The starting design was a 65-residue minibinder modelled against a STAS/SEC14 domain-containing protein from Bacillales. The structures and binding effects described here, however reasonable they look, were computed and not measured.

Target sequence: MSKQNISTTVSGDLIVTHLIGKINTDDVNEWFHGFEHACQQFISENRKYKLLVDRKGYTPDHFSVQKAWKDKFFNETLLNHSKAIAFLLEEGEIMNYLQQSNTKKSVNFFDNYEQALIWLNEYSI

Starting binder sequence: QNEKEKKAMALLMRMIRRVMRRAAEVLEGGADEEEIEELIEEMMQVMDAMDYYAFIMNYYNDDEQ

Computed backbone of the complex, before any changes:
Amino acid sequence: MSKQNISTTVSGDLIVTHLIGKINTDDVNEWFHGFEHACQQFISENRKYKLLVDRKGYTPDHFSVQKAWKDKFFNETLLNHSKAIAFLLEEGEIMNYLQQSNTKKSVNFFDNYEQALIWLNEYSI
Amino acid sequence: QNEKEKKAMALLMRMIRRVMRRAAEVLEGGADEEEIEELIEEMMQVMDAMDYYAFIMNYYNDDEQ
């Protein structure tokens, strides 16, 4: 099981955010505070960003954590300022379903951090 | 696109059917604590998948044509 990692960093137009390990609802709130802050820096300047959303090793401890994540991340304002999103997940059934269900060219799913970064860096408008 | 959507639905339905089968076994067999915990974990995985699917359907990007 991965060590807990809740962090968000900005480099150029790239925001990398981590929500990893055993997570409760307080952890989601802490994560969102940092994530939203990073996004708002771009939004306040009417600039768009690229996202690497890293939940590889994410282990929610209750159903309420899933609801908290959904309510926070699926935010139209934040997502409308995104140019491209790479989701980093564990390999398996979930990723297979998401890859098969994905209809968006600006969204992709990876189990490898460096591959996600390469795709985001090569992604052009 | 229609074929991709059918495949995605089939994958989701397979996951749901597995959860339902396990839930039925739990109810019929007098499941122990570990079996119940495993079911809850699988249910959360399906919920997470459905949440990501909802994201894909609602995500807007100017590059979409």

The binder's first helix lay along the target helix bearing Glu93, Tyr97 and Gln100. Its second helix ran from the target's Phe63, past Arg55 and Gln66, into a hydrophobic groove lined by Phe74, Phe87 and Leu98. A tail followed that helix. At each step, a script introduced mutations into the running best binder.

## Step 1: positions 12, 49 and 64

With Leu12 to Gln, Ala49 to Asp and Glu64 to Val, the design was expected to be a far weaker binder than the start. No reliable bound arrangement emerged. Leu12 had rested on the target's Tyr97 and Ala49 on its Ile94 and Tyr97, whereas Glu64 had been peripheral. Adding polarity and charge to that greasy patch was the likely cost, though the mutations were not separated.

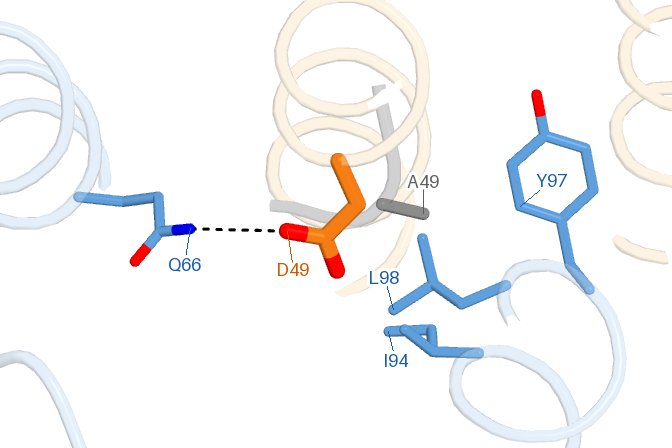
Ala49 to Asp near the target's Ile94, Tyr97 and Leu98, with the old side chain gray, the new one orange and target residues blue. Each close-up shows one of several predicted models, with close polar atoms joined by dashes; only those that persist from model to model count as bonds in the text.

## Step 2: positions 45 and 49

Gln45 to Gly and Ala49 to Glu gave what was expected to be a much weaker binder, and the start remained the running best. Again the complex could not be modelled with confidence. Gln45 had only grazed the target's Ile94, so a second acid at position 49 was the main suspect, although glycine may also have loosened the helix.

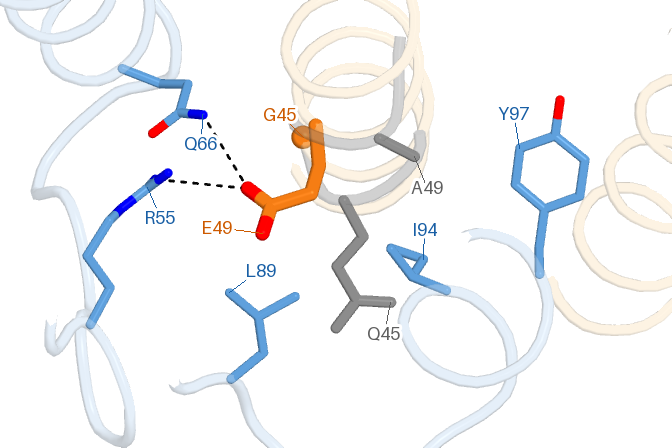
Ala49 to Glu and Gln45 to Gly, with the target's Arg55, Ile94 and Tyr97.

## Step 3: position 11

Leu11 to Met was expected to make a stronger binder, and it became the running best. Methionine touched the same target residues as leucine: Asn96, Tyr97 and Gln100. Its flexible, unbranched chain may have fitted that surface better, and the binder's Lys4 gained a backbone hydrogen bond to Gln100.

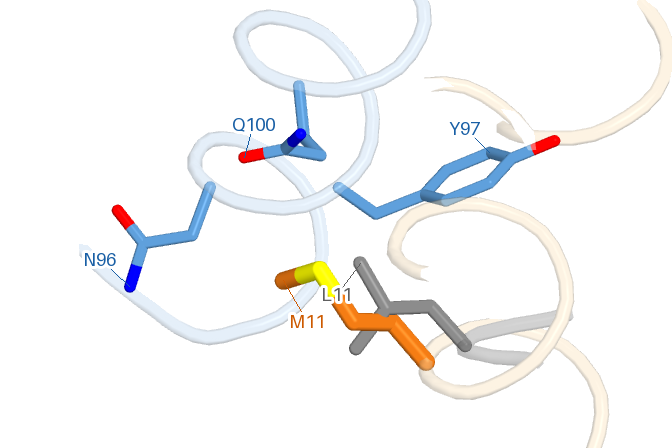
Leu11 to Met beside the target's Asn96, Tyr97 and Gln100.

## Step 4: position 44

Met44 to Val was set aside, since it was expected to give a weaker binder. Methionine had spanned the target's Pro60, His62 and Phe63. Valine kept Pro60 and picked up Gln66 but lost both rings, probably for lack of reach. The first helix also lost some of its contact with the target's Gln100.

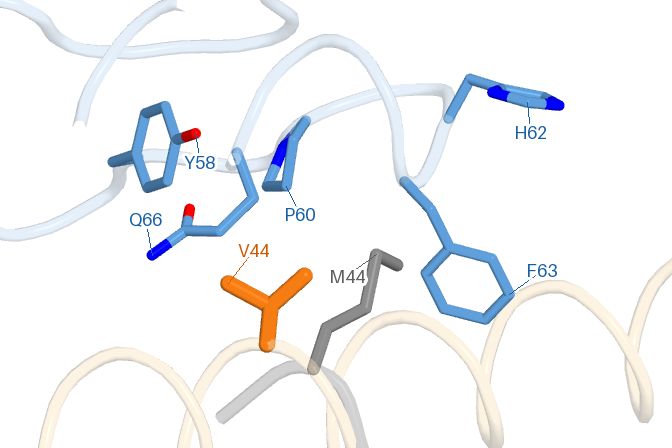
Met44 to Val near the target's Pro60, His62, Phe63 and Gln66.

## Step 5: position 53

After Tyr53 to Arg, the design was expected to be a stronger binder, and the mutation was carried forward. Tyrosine had lain against the target's Tyr97 and Ser101, while arginine touched only Tyr97. Arginine can pair favorably with an aromatic ring while leaving its charge exposed to water, but the contacts alone did not explain the gain.

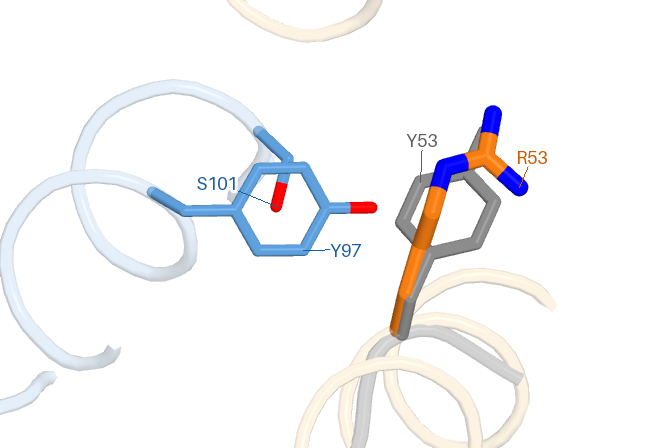
Tyr53 to Arg beside the target's Tyr97 and Ser101.

## Step 6: positions 4, 48 and 55

Together, Lys4 to Arg, Asp48 to Asn and Phe55 to Gln were expected to yield a weaker binder and were not kept. Arg4 added hydrogen bonds to the target backbone at Gln99 and Gln100. Asn48, however, lost the salt bridge to the target's Arg55 and the hydrogen bond to its Gln66, and Gln55 gave up the target's Leu79, Ile85 and Phe87. The whole binder shifted, parting Tyr52 from the target's Arg55, so no single mutation could be blamed.

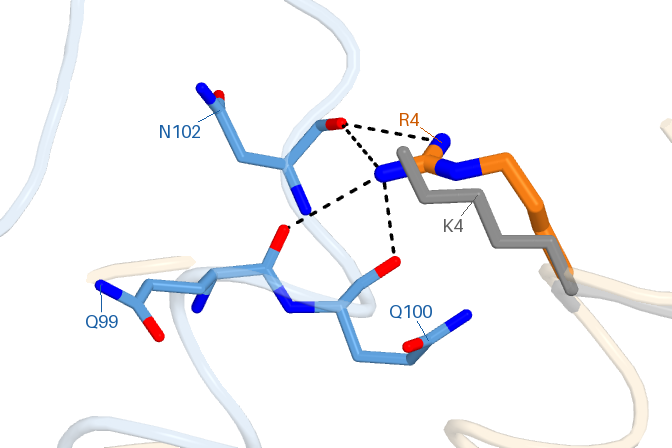
Lys4 to Arg near the target's Gln99, Gln100 and Asn102.

## Step 7: positions 54 and 55

Ala54 to Glu with Phe55 to Gly produced a new running best, expected to be a stronger binder. Glu54 formed a salt bridge with the target's Lys70 where alanine had made no lasting contact. Glycine surrendered nearly all of phenylalanine's packing, but the binder's Tyr52 now reached the target's Phe74, and Ile56 reached its Phe87. Removing the ring may have let these neighbors settle into the groove.

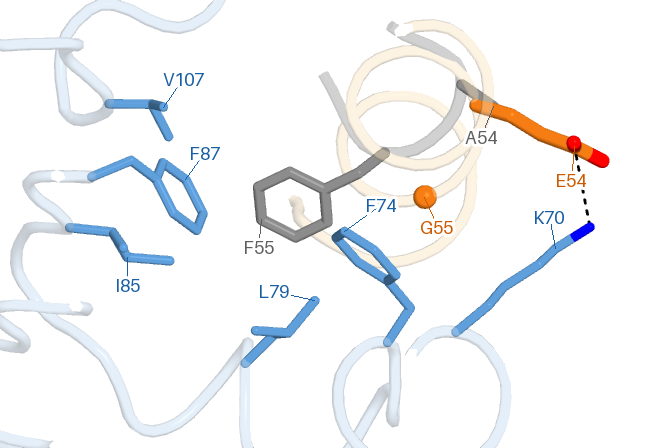
Phe55 to Gly and Ala54 to Glu, with the target's Lys70, Phe74, Leu79 and Phe87.

## Step 8: positions 11, 15 and 45

The combination of Met11 to Thr, Met15 to Arg and Gln45 to Val was expected to be a far weaker binder and was dropped. Thr11 lost the target's Asn96, Tyr97 and Gln100. Arg15 formed a salt bridge with its Glu93 but left Ile94 and Tyr97, while Val45 still touched Ile94. The new charge pair apparently could not replace the packing of two methionines, and the binder's Lys4 and Lys7 lost contacts too.

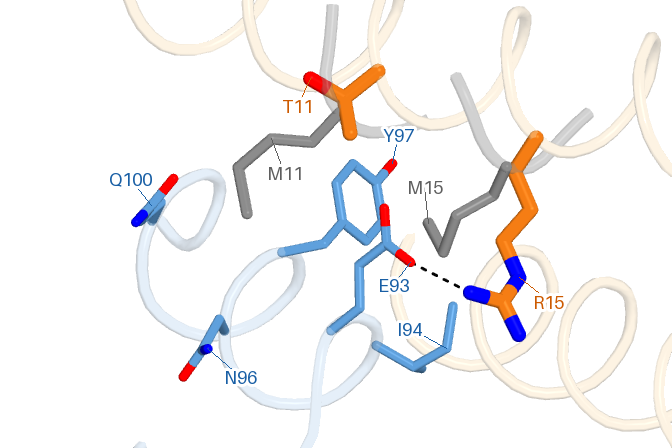
Met11 to Thr and Met15 to Arg along the target's Glu93, Ile94, Tyr97 and Gln100.

## Step 9: positions 18 and 56

Arg18 to Tyr and Ile56 to Glu were also discarded, with the variant expected to be a much weaker binder. Tyr18 had no stable partner in place of the salt bridge to the target's Glu93. Glu56 left the target's Phe87 and Val107 and hydrogen bonded to its Thr103, as might happen when a charge avoids a nonpolar pocket. Either loss could have contributed.

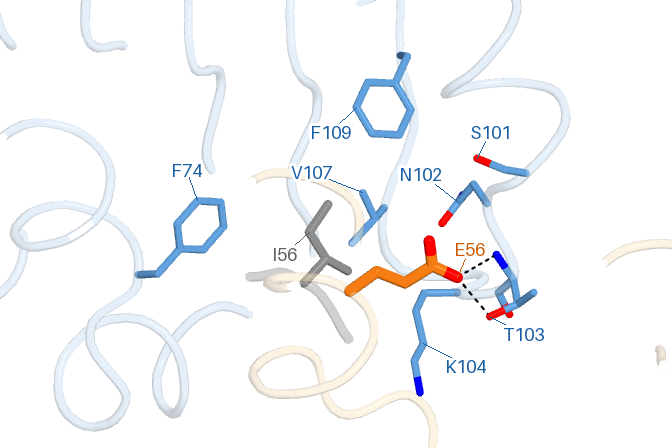
Ile56 to Glu near the target's Asn102, Thr103, Lys104 and Val107.

## Step 10: position 54

Glu54 to Tyr was expected to give an equally strong binder, more or less, so glutamate stayed. The salt bridge to the target's Lys70 disappeared, and tyrosine found no lasting contact. The bridge therefore seemed dispensable, which suggested that Gly55 had supplied much of the gain in step 7.

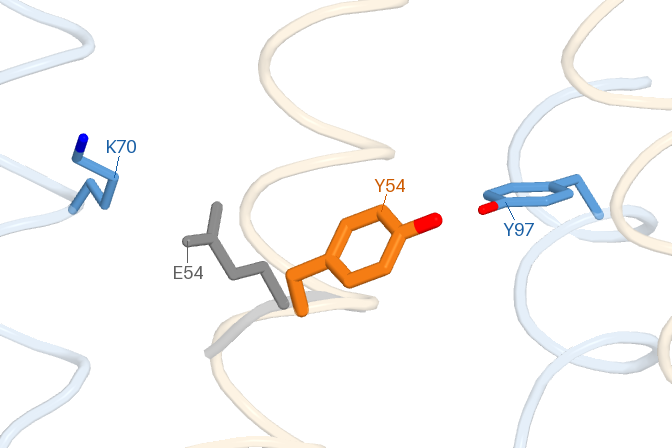
Glu54 to Tyr, with the target's Lys70 and Tyr97.

## Step 11: positions 14 and 47

With Arg14 to Ser and Met47 to Leu, the design was expected to be neither a stronger nor a weaker binder, and the running best stood. Arg14 had merely brushed the target's Glu93, so serine had little to lose. Leu47 preserved the contact with the target's Phe63 and added Gln66, consistent with either nonpolar side chain serving there.

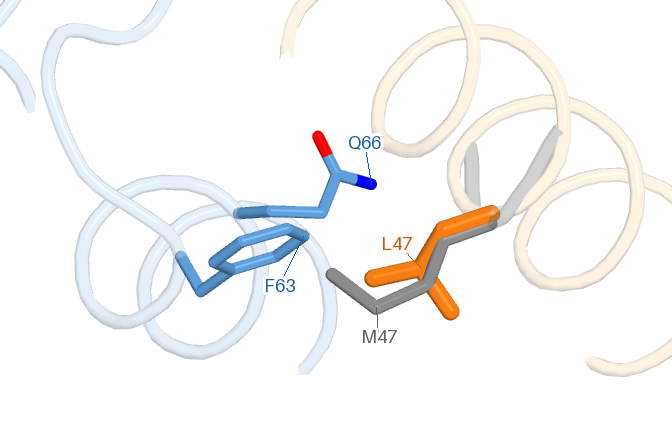
Met47 to Leu beside the target's Phe63 and Gln66.

## Step 12: position 56

Ile56 to Lys was expected to make a far weaker binder and was not retained. Isoleucine had nestled against the target's Phe87, Lys104 and Val107, but lysine left no dependable model of the complex. Taken with step 9, this suggested that the pocket disfavored charge of either sign.

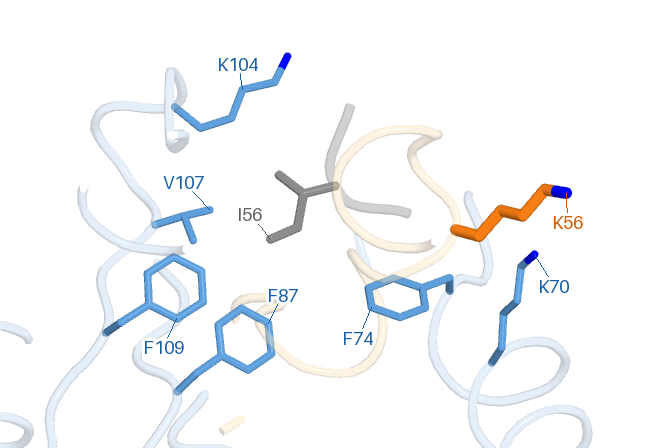
Ile56 to Lys, laid onto the earlier design's pose, near the target's Phe87, Lys104 and Val107.

## Step 13: position 52

A much weaker binder was expected from Tyr52 to His, so tyrosine remained. It had hydrogen bonded to the target's Arg55 and sat among Trp69, Phe74, Phe87, Leu89 and Leu98. With histidine, the binder could not be placed reliably. Its more polar ring was presumably ill suited to so hydrophobic a pocket.

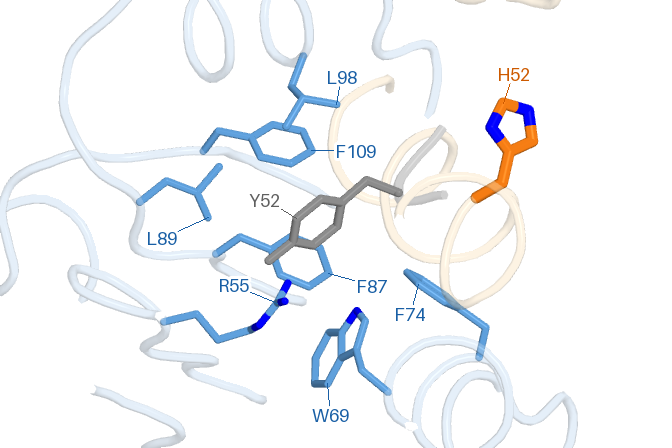
Tyr52 to His, laid onto the earlier design's pose, among the target's Arg55, Trp69, Phe74, Phe87 and Leu98.

## Step 14: positions 45, 52 and 59

The variant carrying Gln45 to His, Tyr52 to Arg and Tyr59 to Phe was expected to be a weaker binder and went no further. Arg52 retained only the target's Phe74 and Leu98 and brought a positive charge close to its Arg55. Repulsion and poorer packing plausibly both counted. His45 and Phe59 also made only glancing contacts, so the loss may have been shared.

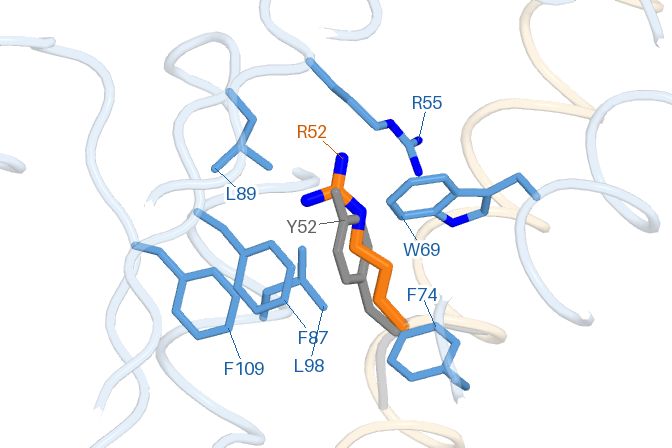
Tyr52 to Arg near the target's Arg55, Phe74 and Leu98.

## Step 15: position 18

Arg18 to Glu alone was expected to give a weaker binder, and arginine was kept. The salt bridge with the target's Glu93 was lost, and glutamate made no consistent contact. As with tyrosine in step 9, the result pointed to a preference for positive charge opposite this acid.

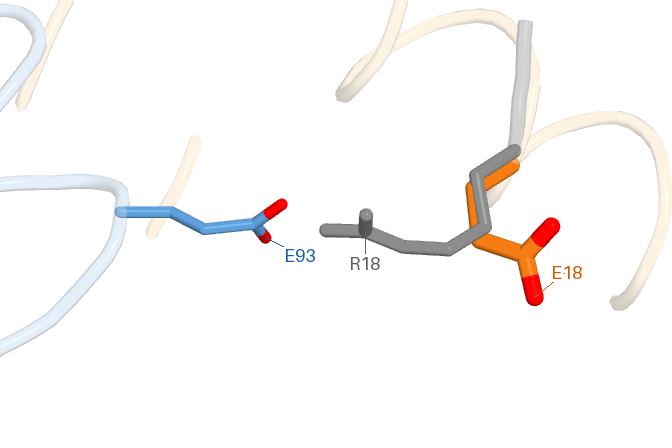
Arg18 to Glu, with the target's Glu93.

## Step 16: positions 48, 52 and 62

Asp48 to Ser, Tyr52 to Ile and Asp62 to Glu were expected to make a stronger binder, and all three entered the running best. Ser48 replaced the salt bridge to the target's Arg55 with a hydrogen bond. Ile52 gave up the target's Arg55 and Leu89 but kept Trp69, Phe74, Phe87 and Leu98 and added Phe109. Glu62 preserved aspartate's contacts with the target's Lys104, Lys105 and Ser106. A compact, wholly nonpolar residue may have suited the pocket, though no mutation was isolated.

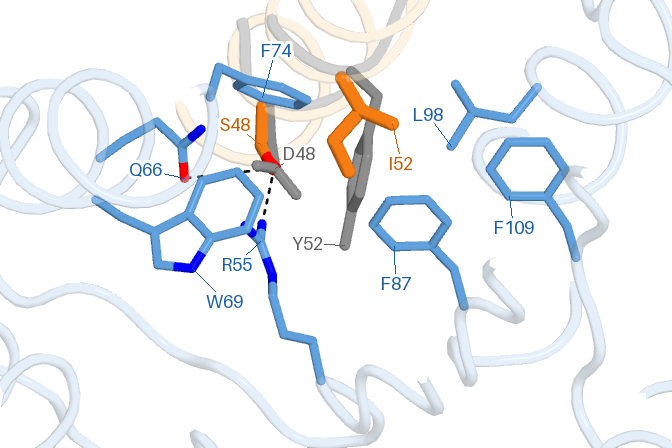
Tyr52 to Ile and Asp48 to Ser, with the target's Arg55, Gln66, Phe74, Phe87 and Phe109.

## Step 17: position 52

With Ile52 to Trp, the design was expected to be a weaker binder, so isoleucine stayed. Tryptophan reached the target's Arg55 and Leu89 but lost Phe109. Its bulk may have displaced the helix, since three hydrogen bonds broke: from the binder's Gln45, Ser48 and Asp51 to the target's Tyr58, Arg55 and Gln66, respectively. Contacts gained elsewhere apparently did not compensate.

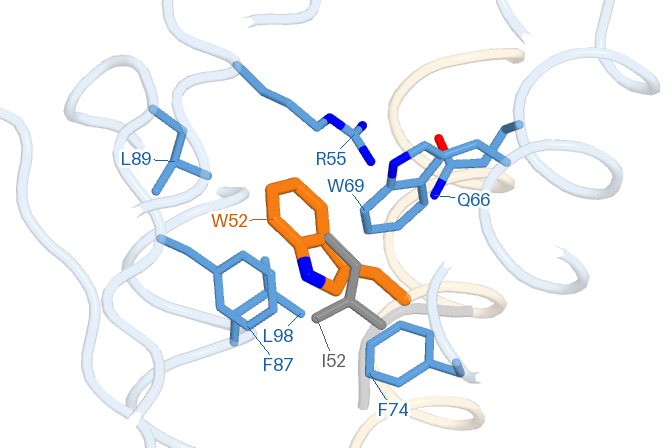
Ile52 to Trp among the target's Arg55, Trp69, Phe74, Phe87 and Leu89.

## Step 18: position 64

Glu64 to Leu was expected to give a binder of much the same strength and was not adopted. Glutamate had hardly touched the target's Lys48. Leucine made a backbone hydrogen bond to that residue and leaned on the target's Asn80, but such contacts near the end of the tail seemed to matter little.

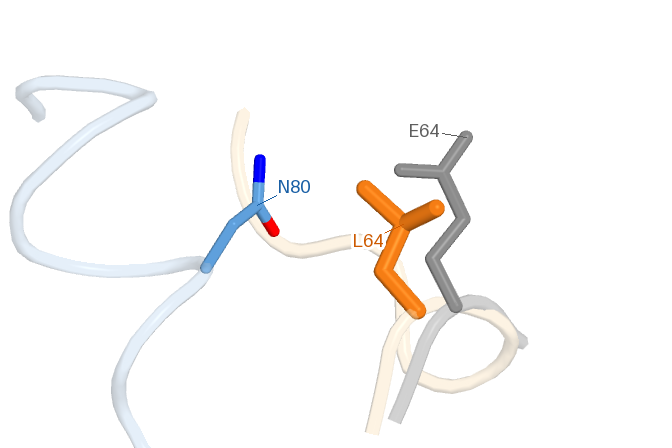
Glu64 to Leu beside the target's Asn80.

## The resulting design

The best design overall came from step 16 and was expected to be a far stronger binder than the start, with a confidently modelled interface. It carried Leu11 to Met, Asp48 to Ser, Tyr52 to Ile, Tyr53 to Arg, Ala54 to Glu, Phe55 to Gly and Asp62 to Glu.

Final binder sequence: QNEKEKKAMAMLMRMIRRVMRRAAEVLEGGADEEEIEELIEEMMQVMSAMDIREGIMNYYNEDEQ

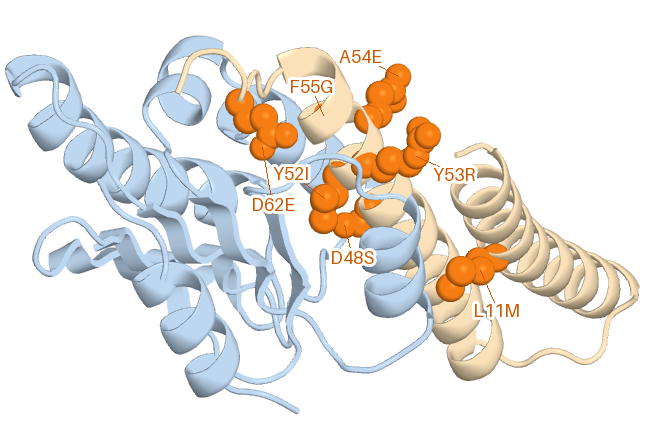
The whole final complex, with the target pale blue, the binder pale orange and side chains that differ from the start as orange spheres.

## What the predictions favored

The predictions favored nonpolar residues of moderate size in the target's groove around Phe74 and Phe87. Binder positions 52 and 56 did best with isoleucine, alongside glycine at 55. Charge at either position, or histidine or tryptophan at 52, was best avoided.

Around the target's Tyr97, the favored binder residues were Met11, Leu12, Met15, a small uncharged Ala49 and Arg53, with Arg18 pairing with the target's Glu93. Variants with acids at 49, or polar replacements at 11 and 15, fared very poorly, though always in combination. Near the target's Phe63, position 44 preferred methionine's reach, while 47 accepted methionine or leucine.

The binder's Lys4, Ser48 and Asp51, and its tail residues Tyr60 and Glu62, supplied hydrogen bonds in the best model, but their individual worth was untested. Positions 14, 54 and 64 appeared tolerant. Overall, the predictions favored preserving close hydrophobic packing over trading it for new polar contacts.